# Nanobody substitutions against a Corallococcus DUF6310 protein

The target was a DUF6310 domain-containing protein from Corallococcus.

Target sequence: MDVLVGGVRFDALQVGVRVLWEIKTHRFDTYNDFIRRQEIEKELEQIEREQDAAAACGYGYVIGVSTQAHKDALLRANRFLNVVVTGCKR

Starting nanobody, numbered sequentially: QVQLQESGGGLVQAGGSLRLSCAASGSIFRFTGVGWYRQAPGKQRELVAVIRLVDTDYADSVKGRFTISRDNAKNTVYLQMDSLRPEDTAVYYCNAYRSGRNGKEYWGQGTQVTVSS

Predicted complex (target, then binder):
């Protein structure tokens, strides 16, 4: 069951520190550069909405990804994103 | 409207230390990433350090010498600069990103750091 905050669904809540998580599990590192760029653009739109909702309700917001390549791509687009490589392999 | 003000710059001998401060009006730093950039004359502005909710990150040229930290109660981010080198001479800029509706990037006016040999 997803966590609802401000009418937006999040994958998890880290209760003790009031941090909401969005988990990306797709195999980003298998994509060519064109598909990677398209995927990052889509993800940034989702991230903006979720970050806005989390901030409005006083929560932190963290994005979990499977690979360093995915983290690096998100941070190139916005260096202020909170991105963690989960280490889980798909 | 958020304003950023840097302080703590100055002249220091090589090997010395300085601590820069970036003070923000309001509560911008609670869930916003903050970074330090620097620009030497004739060079492009470069990222020095960034502090986020989950981590910090540094340019390779300053790792082990510079430390970024945050004091949320004072709405201030610090850059502790140790083992300074003449190559660290630059204008240092505080930069912050405010999330939320129409997320915006904010810049301070800069503070000069000069490291003499």
């Amino acid at each position: 069951m997803d966590v609802l905050v401000g009418g937006v669904r999040f994958d998890a809540l880290q209760v003790g520190v009031r941090v909401l998580w969005e988990i990306k599990t797709h195999r980003f590192d298998t994509y060519n550069d064109f598909i990677r760029r398209q995927e990052i653009e889509k993800e940034l739109e989702q991230i903006e909405r979720e970050q806005d909702a989390a901030a409005a309700c006083g929560y932190g917001y963290v994005i979990g990804v499977s690979t360093q390549a995915h983290k690096d791509a998100l941070l190139r687009a916005n260096r202020f994103l909170n991105v963690v490589v989960t280490g889980c392999k798909r | 409207q958020v304003q950023l003000q840097e302080s703590g710059g100055g002249l220091v001998q090589a090997g010395g230390s300085l601590r820069l401060s970036c003070a923000a009006s309001g509560s911008i730093f609670r869930f916003t990433g903050v970074g330090w950039y620097r620009q030497a004359p004739g060079k492009q502005r470069e990222l020095v350090a960034v502090i986020r909710l989950v981590d910090t990150d540094y340019a390779d040229s300053v790792k082990g010498r510079f430390t970024i930290s945050r004091d949320n109660a004072k709405n201030t981010v610090y850059l502790q600069m140790d083992s300074l080198r003449p190559e660290d001479t630059a204008v240092y800029y505080c930069n912050a990103y405010r999330s939320g509706r129409n997320g915006k990037e904010y810049w301070g006016q800069g503070t000069q750091v000069t490291v003499s040999s």

All structures and binding effects were computed, not measured, and may be mistaken.

## F31->I and R52->V

The first variant combined F31->I in CDR1 with R52->V in CDR2. The starting nanobody had no reliable placement on the target, so neither old residue had assignable contacts. Predicted binding was weaker. The variant's placement was also uncertain, leaving no structural explanation, and the start remained the incumbent.

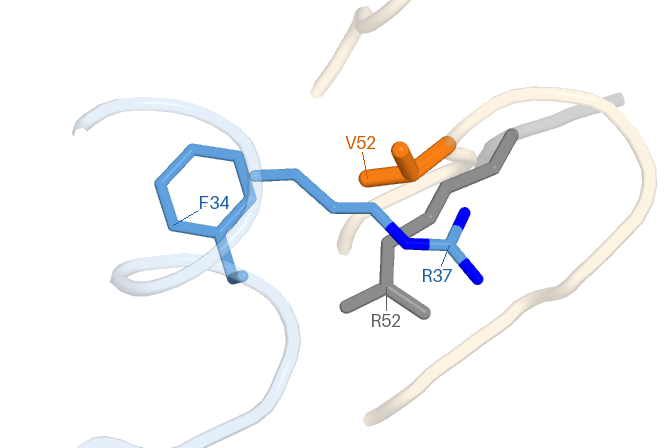
R52->V near target F34 and R37, with the old binder overlaid on the new pose, the old side chain gray, the new one orange and target residues blue. Dashes in these pictures mark polar contacts in a single prediction; some don't hold up in repeat predictions, and the text doesn't count them.

## R30->T and R52->L

R30->T in CDR1 and R52->L replaced two arginines whose partners were undefined. Predicted affinity was essentially unchanged. Removing these positive charges did not yield a dependable pose, and neither substitution was kept.

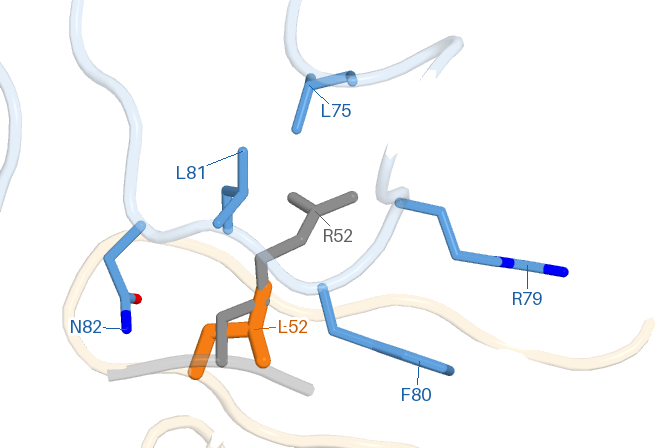
R52->L beside target L75, R79, F80 and N82.

## R30->T and S99->A

R30->T was next paired with S99->A in CDR3, again with no known contacts for the old residues. The modelled interaction became stronger, and this variant became the incumbent. A pose emerged in which A99 rested against Q51 of the target's helix, while T30 had no consistent partner. Alanine's methyl may suit that surface better than serine's hydroxyl, but neither substitution was tested alone.

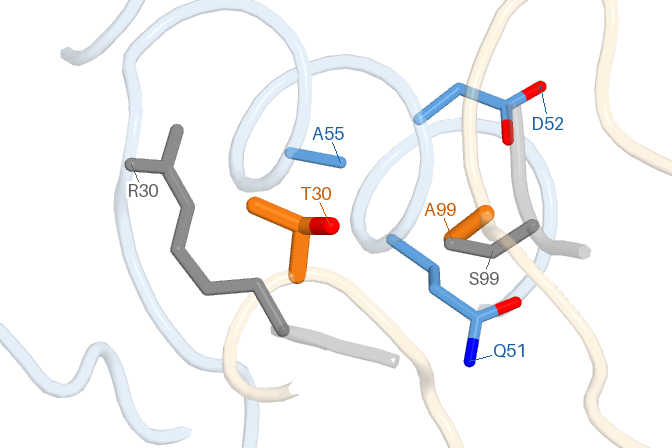
S99->A and R30->T with target Q51, D52 and A55.

## G33->M and V54->M

G33->M replaced a CDR1 glycine that grazed target F80, and V54->M replaced a CDR2 valine seated on target strand residues V62, N82 and V84. The calculation disfavored the pair, which was dropped. The pose became unreliable. Either long methionine might have crowded a site that had accommodated a small residue.

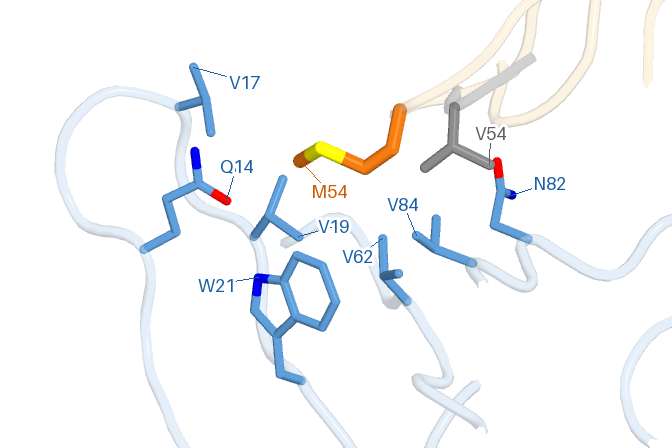
V54->M among target V19, V62, N82 and V84.

## R52->Y

R52->Y changed an arginine that lay against target L75 and hydrogen-bonded to the backbone of target R79. Predicted affinity was much lower, and the incumbent stood. No credible pose remained. A rigid aromatic ring may have been unable either to reproduce arginine's reach or to fit beside this target loop.

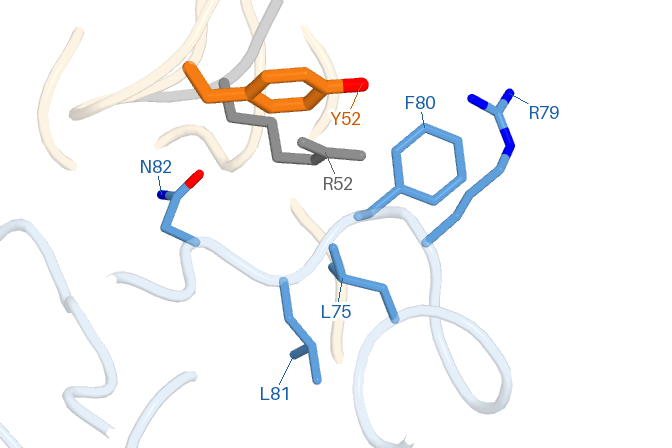
R52->Y next to target L75, R79, F80 and N82.

## G100->Y

G100->Y added a ring to a CDR3 glycine whose backbone hydrogen-bonded to target D52. The calculation was about neutral, so glycine was retained. Y100 leaned on target A56, and binder F31 gained contact with target G58 and Y59, but binder L53 left target V19. The gains and losses may have cancelled.

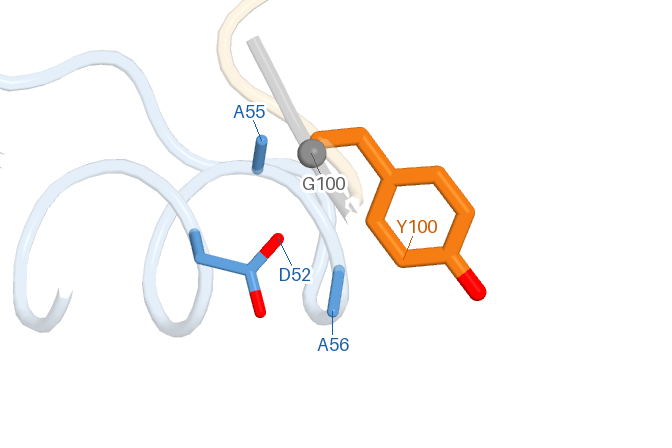
G100->Y with target D52, A55 and A56.

## D55->G

D55->G removed a CDR2 aspartate that formed a salt bridge with target K71. The substitution was expected to hurt and was not adopted. The model no longer settled on a pose, plausibly because glycine both eliminated the charge pair and loosened the loop.

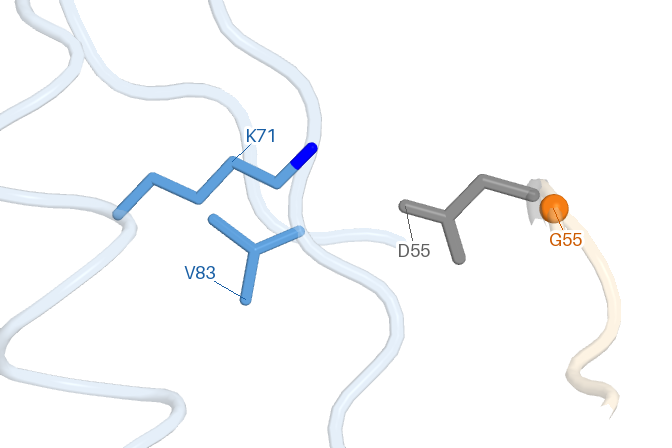
D55->G near target K71 and V83.

## F29->N and R52->L

F29->N altered a CDR1 residue without a stable target partner, while R52->L removed the arginine contacting target L75 and the R79 backbone. The modelled interaction weakened, and both were discarded. With no trustworthy pose, the loss could not be divided between the polar residue at 29 and the departure of the arginine.

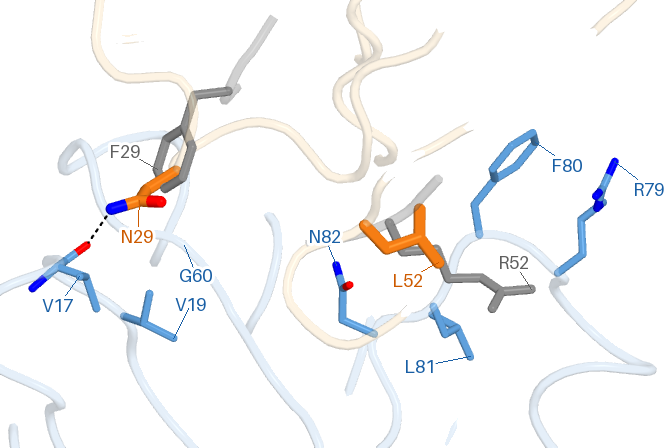
R52->L and F29->N with target V17, V19, G60, F80 and N82.

## G33->K

G33->K placed a long, charged side chain where glycine had only brushed target F80. Predicted binding was weaker, and glycine stayed. The placement became uncertain, as it had in the variant containing methionine here. Both results were consistent with little room at position 33, or with a backbone shape that required glycine.

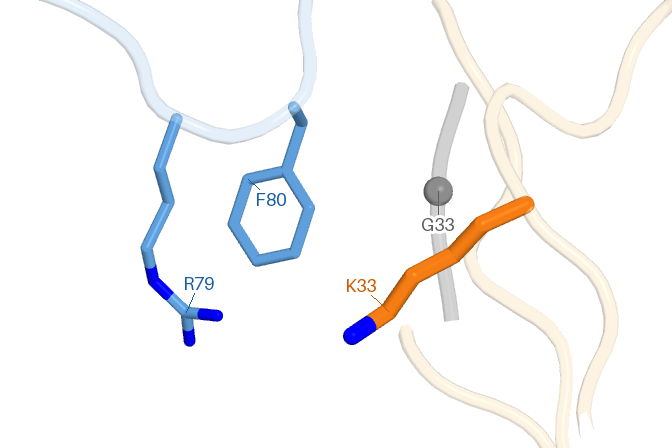
G33->K beside target R79 and F80.

## F29->L

F29->L exchanged the phenylalanine, which had no persistent target contact, for an aliphatic residue. Predicted affinity stayed about level, and the incumbent was unchanged.

L29 only skimmed target V17, R18, Y59 and G60. The pose shifted, bringing binder T30 against target A55 and G58, and binder T32 against target N82. Meanwhile, framework residue L47 lost target R79, and binder R52 lost both L75 and its hydrogen bond to R79. This appeared to be an even trade.

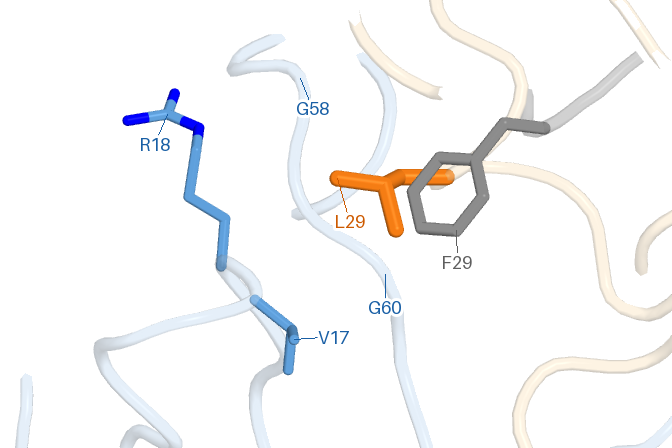
F29->L with target V17, R18, G58 and G60.

## F29->I

F29->I put leucine's isomer in place of the same unengaged phenylalanine. The calculation favored it, making this variant the incumbent.

I29 nestled against target V19 and Y59. The pose shifted, with the same gains at binder T30 and T32 and the same losses at L47 and R52 as with leucine. The advantage therefore probably came from the side chain itself, whose branching close to the backbone seemed to fit a hydrophobic patch that leucine had only skimmed.

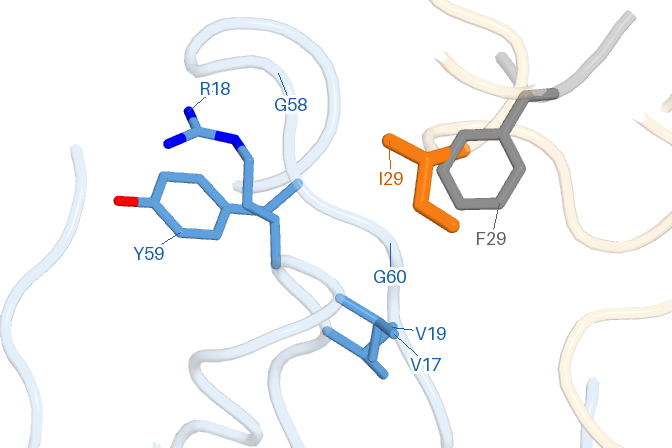
F29->I among target V17, V19, Y59 and G60.

## R52->L

R52->L was then tested alone, in a pose where the arginine made only marginal contact with target N82. Predicted binding was stronger, and leucine was carried forward.

L52 lay against target F80, a suitable partner for a nonpolar side chain. Binder T32 gave up its bond to the F80 backbone and its packing against N82, but hydrogen-bonded to target Q51 and, through its backbone, to N82. The backbone of binder T30 also bonded to Q51, while binder A99 left F80. Leucine had brought no gain in earlier pairs. It may have helped here because the shifted pose had already cost the arginine its main contacts.

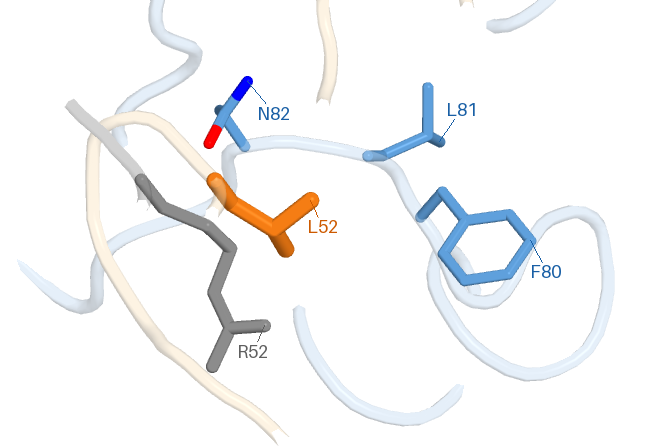
R52->L against target F80, L81 and N82.

## T32->S and L53->I

T32->S trimmed a CDR1 residue that hydrogen-bonded to target Q51 and, by its backbone, to N82. L53->I reshaped a CDR2 residue that covered target G60, V62 and N82 and also made a backbone bond to N82. Together they were expected to help, and both entered the incumbent.

The new residues kept the same partners, and binder R101 lost contact with target E48. The contacts did not explain the gain, and neither substitution could be credited separately.

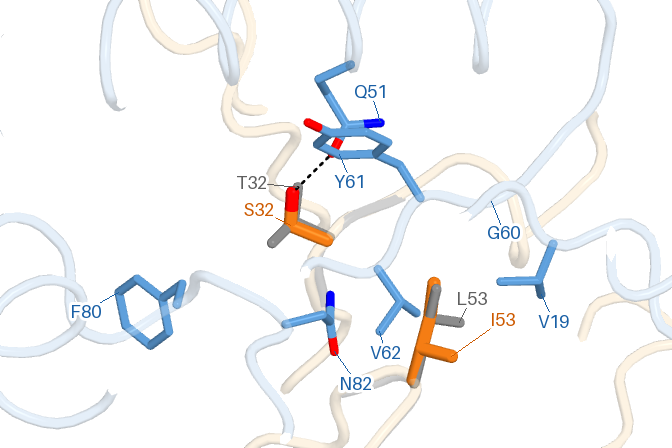
L53->I and T32->S with target Q51, G60, V62 and N82.

## L52->R

L52->R restored the original arginine in place of the leucine resting on target F80. Predicted affinity was lower, so leucine remained.

R52 scarcely reached target N82. Binder A99 regained F80, but binder V50 lost it, the T30 backbone bond to target Q51 disappeared, and binder D57 lost its salt bridge with target R79. Leucine thus seemed to support neighboring interactions as well as its own.

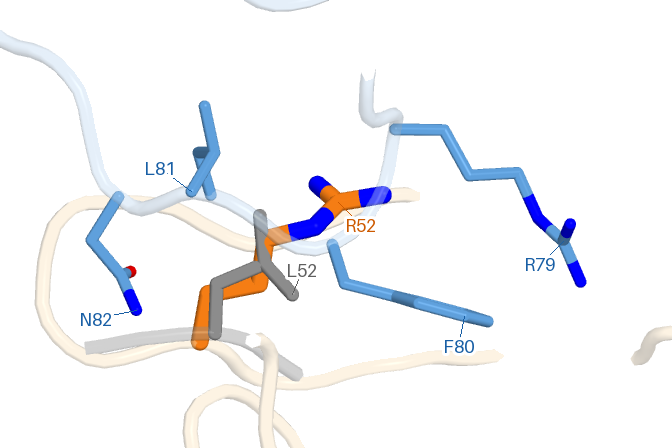
L52->R near target R79, F80 and N82.

## V54->T and G100->F

V54->T introduced a hydroxyl where valine contacted target V62, N82 and V84 and made a backbone bond to N82. G100->F enlarged a glycine lying loosely by target E48, Q51 and D52. The modelled interaction became much weaker, and the pair was rejected.

T54 kept valine's contacts and added a hydrogen bond to N82. F100 pressed against target I47, E48 and Q51, and binder R101 formed a salt bridge with E48. However, binder T30 and R98 lost their interactions with target Q51, and binder Y97 lost its bond to target N78. The ring may have displaced these residues, or the hydroxyl may have been costly beside two valines. The variant did not distinguish these possibilities.

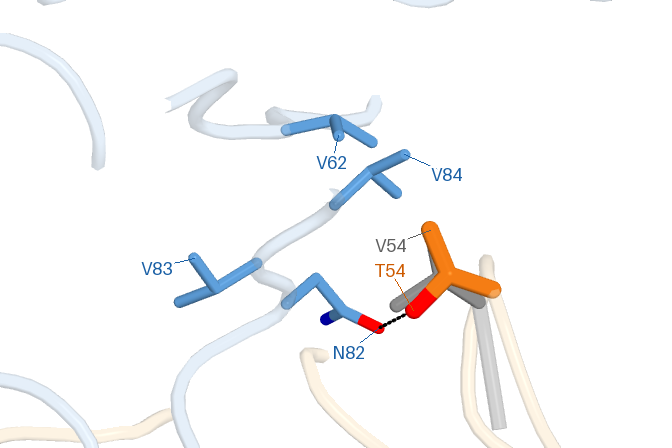
V54->T with target V62, N82 and V84.

## L52->P

L52->P replaced the leucine contacting target F80 with a residue that constrains the backbone. The calculation strongly disfavored it, and the incumbent was kept.

P52 made only slight contact with target N82. Binder S32 and A99 formed bonds to the F80 backbone, and S32 moved against N82, but both T30 and S32 lost their bonds to target Q51, and binder V50 left F80. Proline probably lacked leucine's reach and may have distorted CDR2.

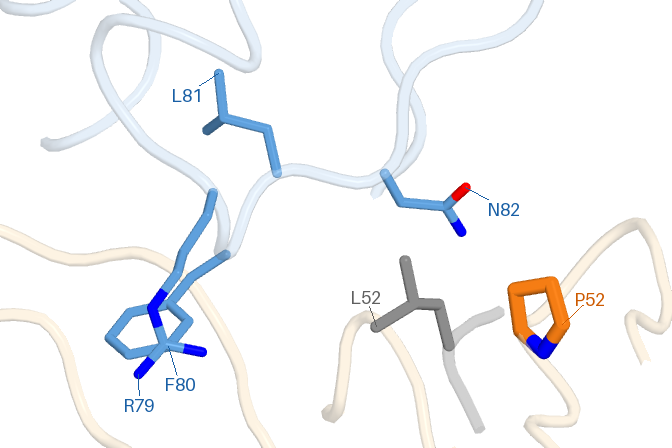
L52->P beside target R79, F80 and N82.

## S32->V and I53->V

S32->V removed the hydroxyl bonded to target Q51, and I53->V shortened the side chain spanning target G60, V62 and N82. Both old residues also bonded to N82 through their backbones. Predicted binding was far weaker, and neither change was retained. The pose could no longer be trusted. Valine could not replace serine's side-chain bond, although reduced packing at 53 may also have contributed.

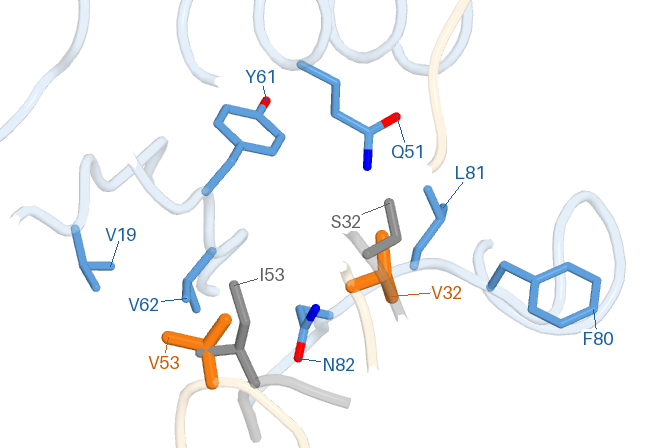
I53->V and S32->V with target Q51, V62, F80 and N82.

## L52->I and A99->L

L52->I altered the branching of the residue against target F80. A99->L enlarged an alanine lying lightly among target I47, E48, Q51, N78 and L81. The pair was expected to hurt substantially and was discarded.

I52 contacted target N82 instead of F80, L99 met target L81, and binder N102 engaged target D52. The binder lost its T30 bond to Q51, its V50 contact with F80 and its Y97 bond to N78. Poor reach at 52 or crowding at 99 could each have been responsible.

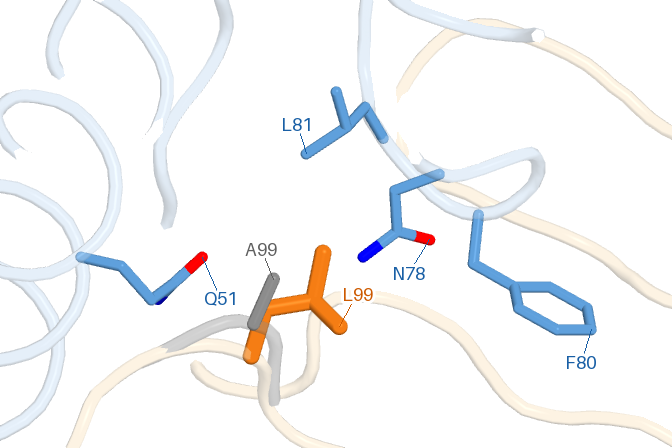
A99->L among target Q51, N78, F80 and L81.

## Final design and target preferences

The best design carried F29->I, R30->T, T32->S, R52->L, L53->I and S99->A. Its predicted binding was far stronger than that of the start, and its interface was modelled with moderate confidence.

Final sequence: QVQLQESGGGLVQAGGSLRLSCAASGSIITFSGVGWYRQAPGKQRELVAVILIVDTDYADSVKGRFTISRDNAKNTVYLQMDSLRPEDTAVYYCNAYRAGRNGKEYWGQGTQVTVSS

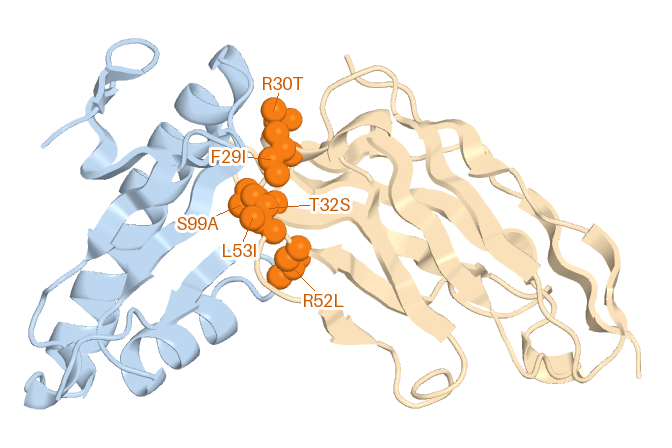
The final complex, with the target pale blue, the binder pale orange and the side chains that differ from the start as orange spheres.

The predictions favored nonpolar side chains of particular shapes. Binder L47, V50, L52 and Y97 gathered around target F80, and in this pose leucine at 52 outperformed arginine and proline. Binder I53 and V54 covered the target strands at G60, V62, N82 and V84, with their backbones bonded to N82. At 29, isoleucine reached target V19 and was preferred to phenylalanine or leucine.

On the polar side, the favored design used a small hydroxyl residue at 32 and the backbone of T30 to hydrogen-bond to target Q51. Binder R98 lay along target Q51 and A55, and the R101 backbone bonded to target D52, although R101 sat near the like-charged target R49. Binder Y97 bonded to target N78, and D57 paired with target R79. Aspartate at 55 was preferred to glycine, though only tested in an earlier pose.

The predictions argued against long side chains at 33 and a tyrosine at 52. Bulk at 99 or 100 brought no benefit, and methionine or threonine at 54 appeared only in disfavored pairs. Above all, they disfavored trading away the hydrogen bonds to Q51 and the packing around F80 for new contacts elsewhere.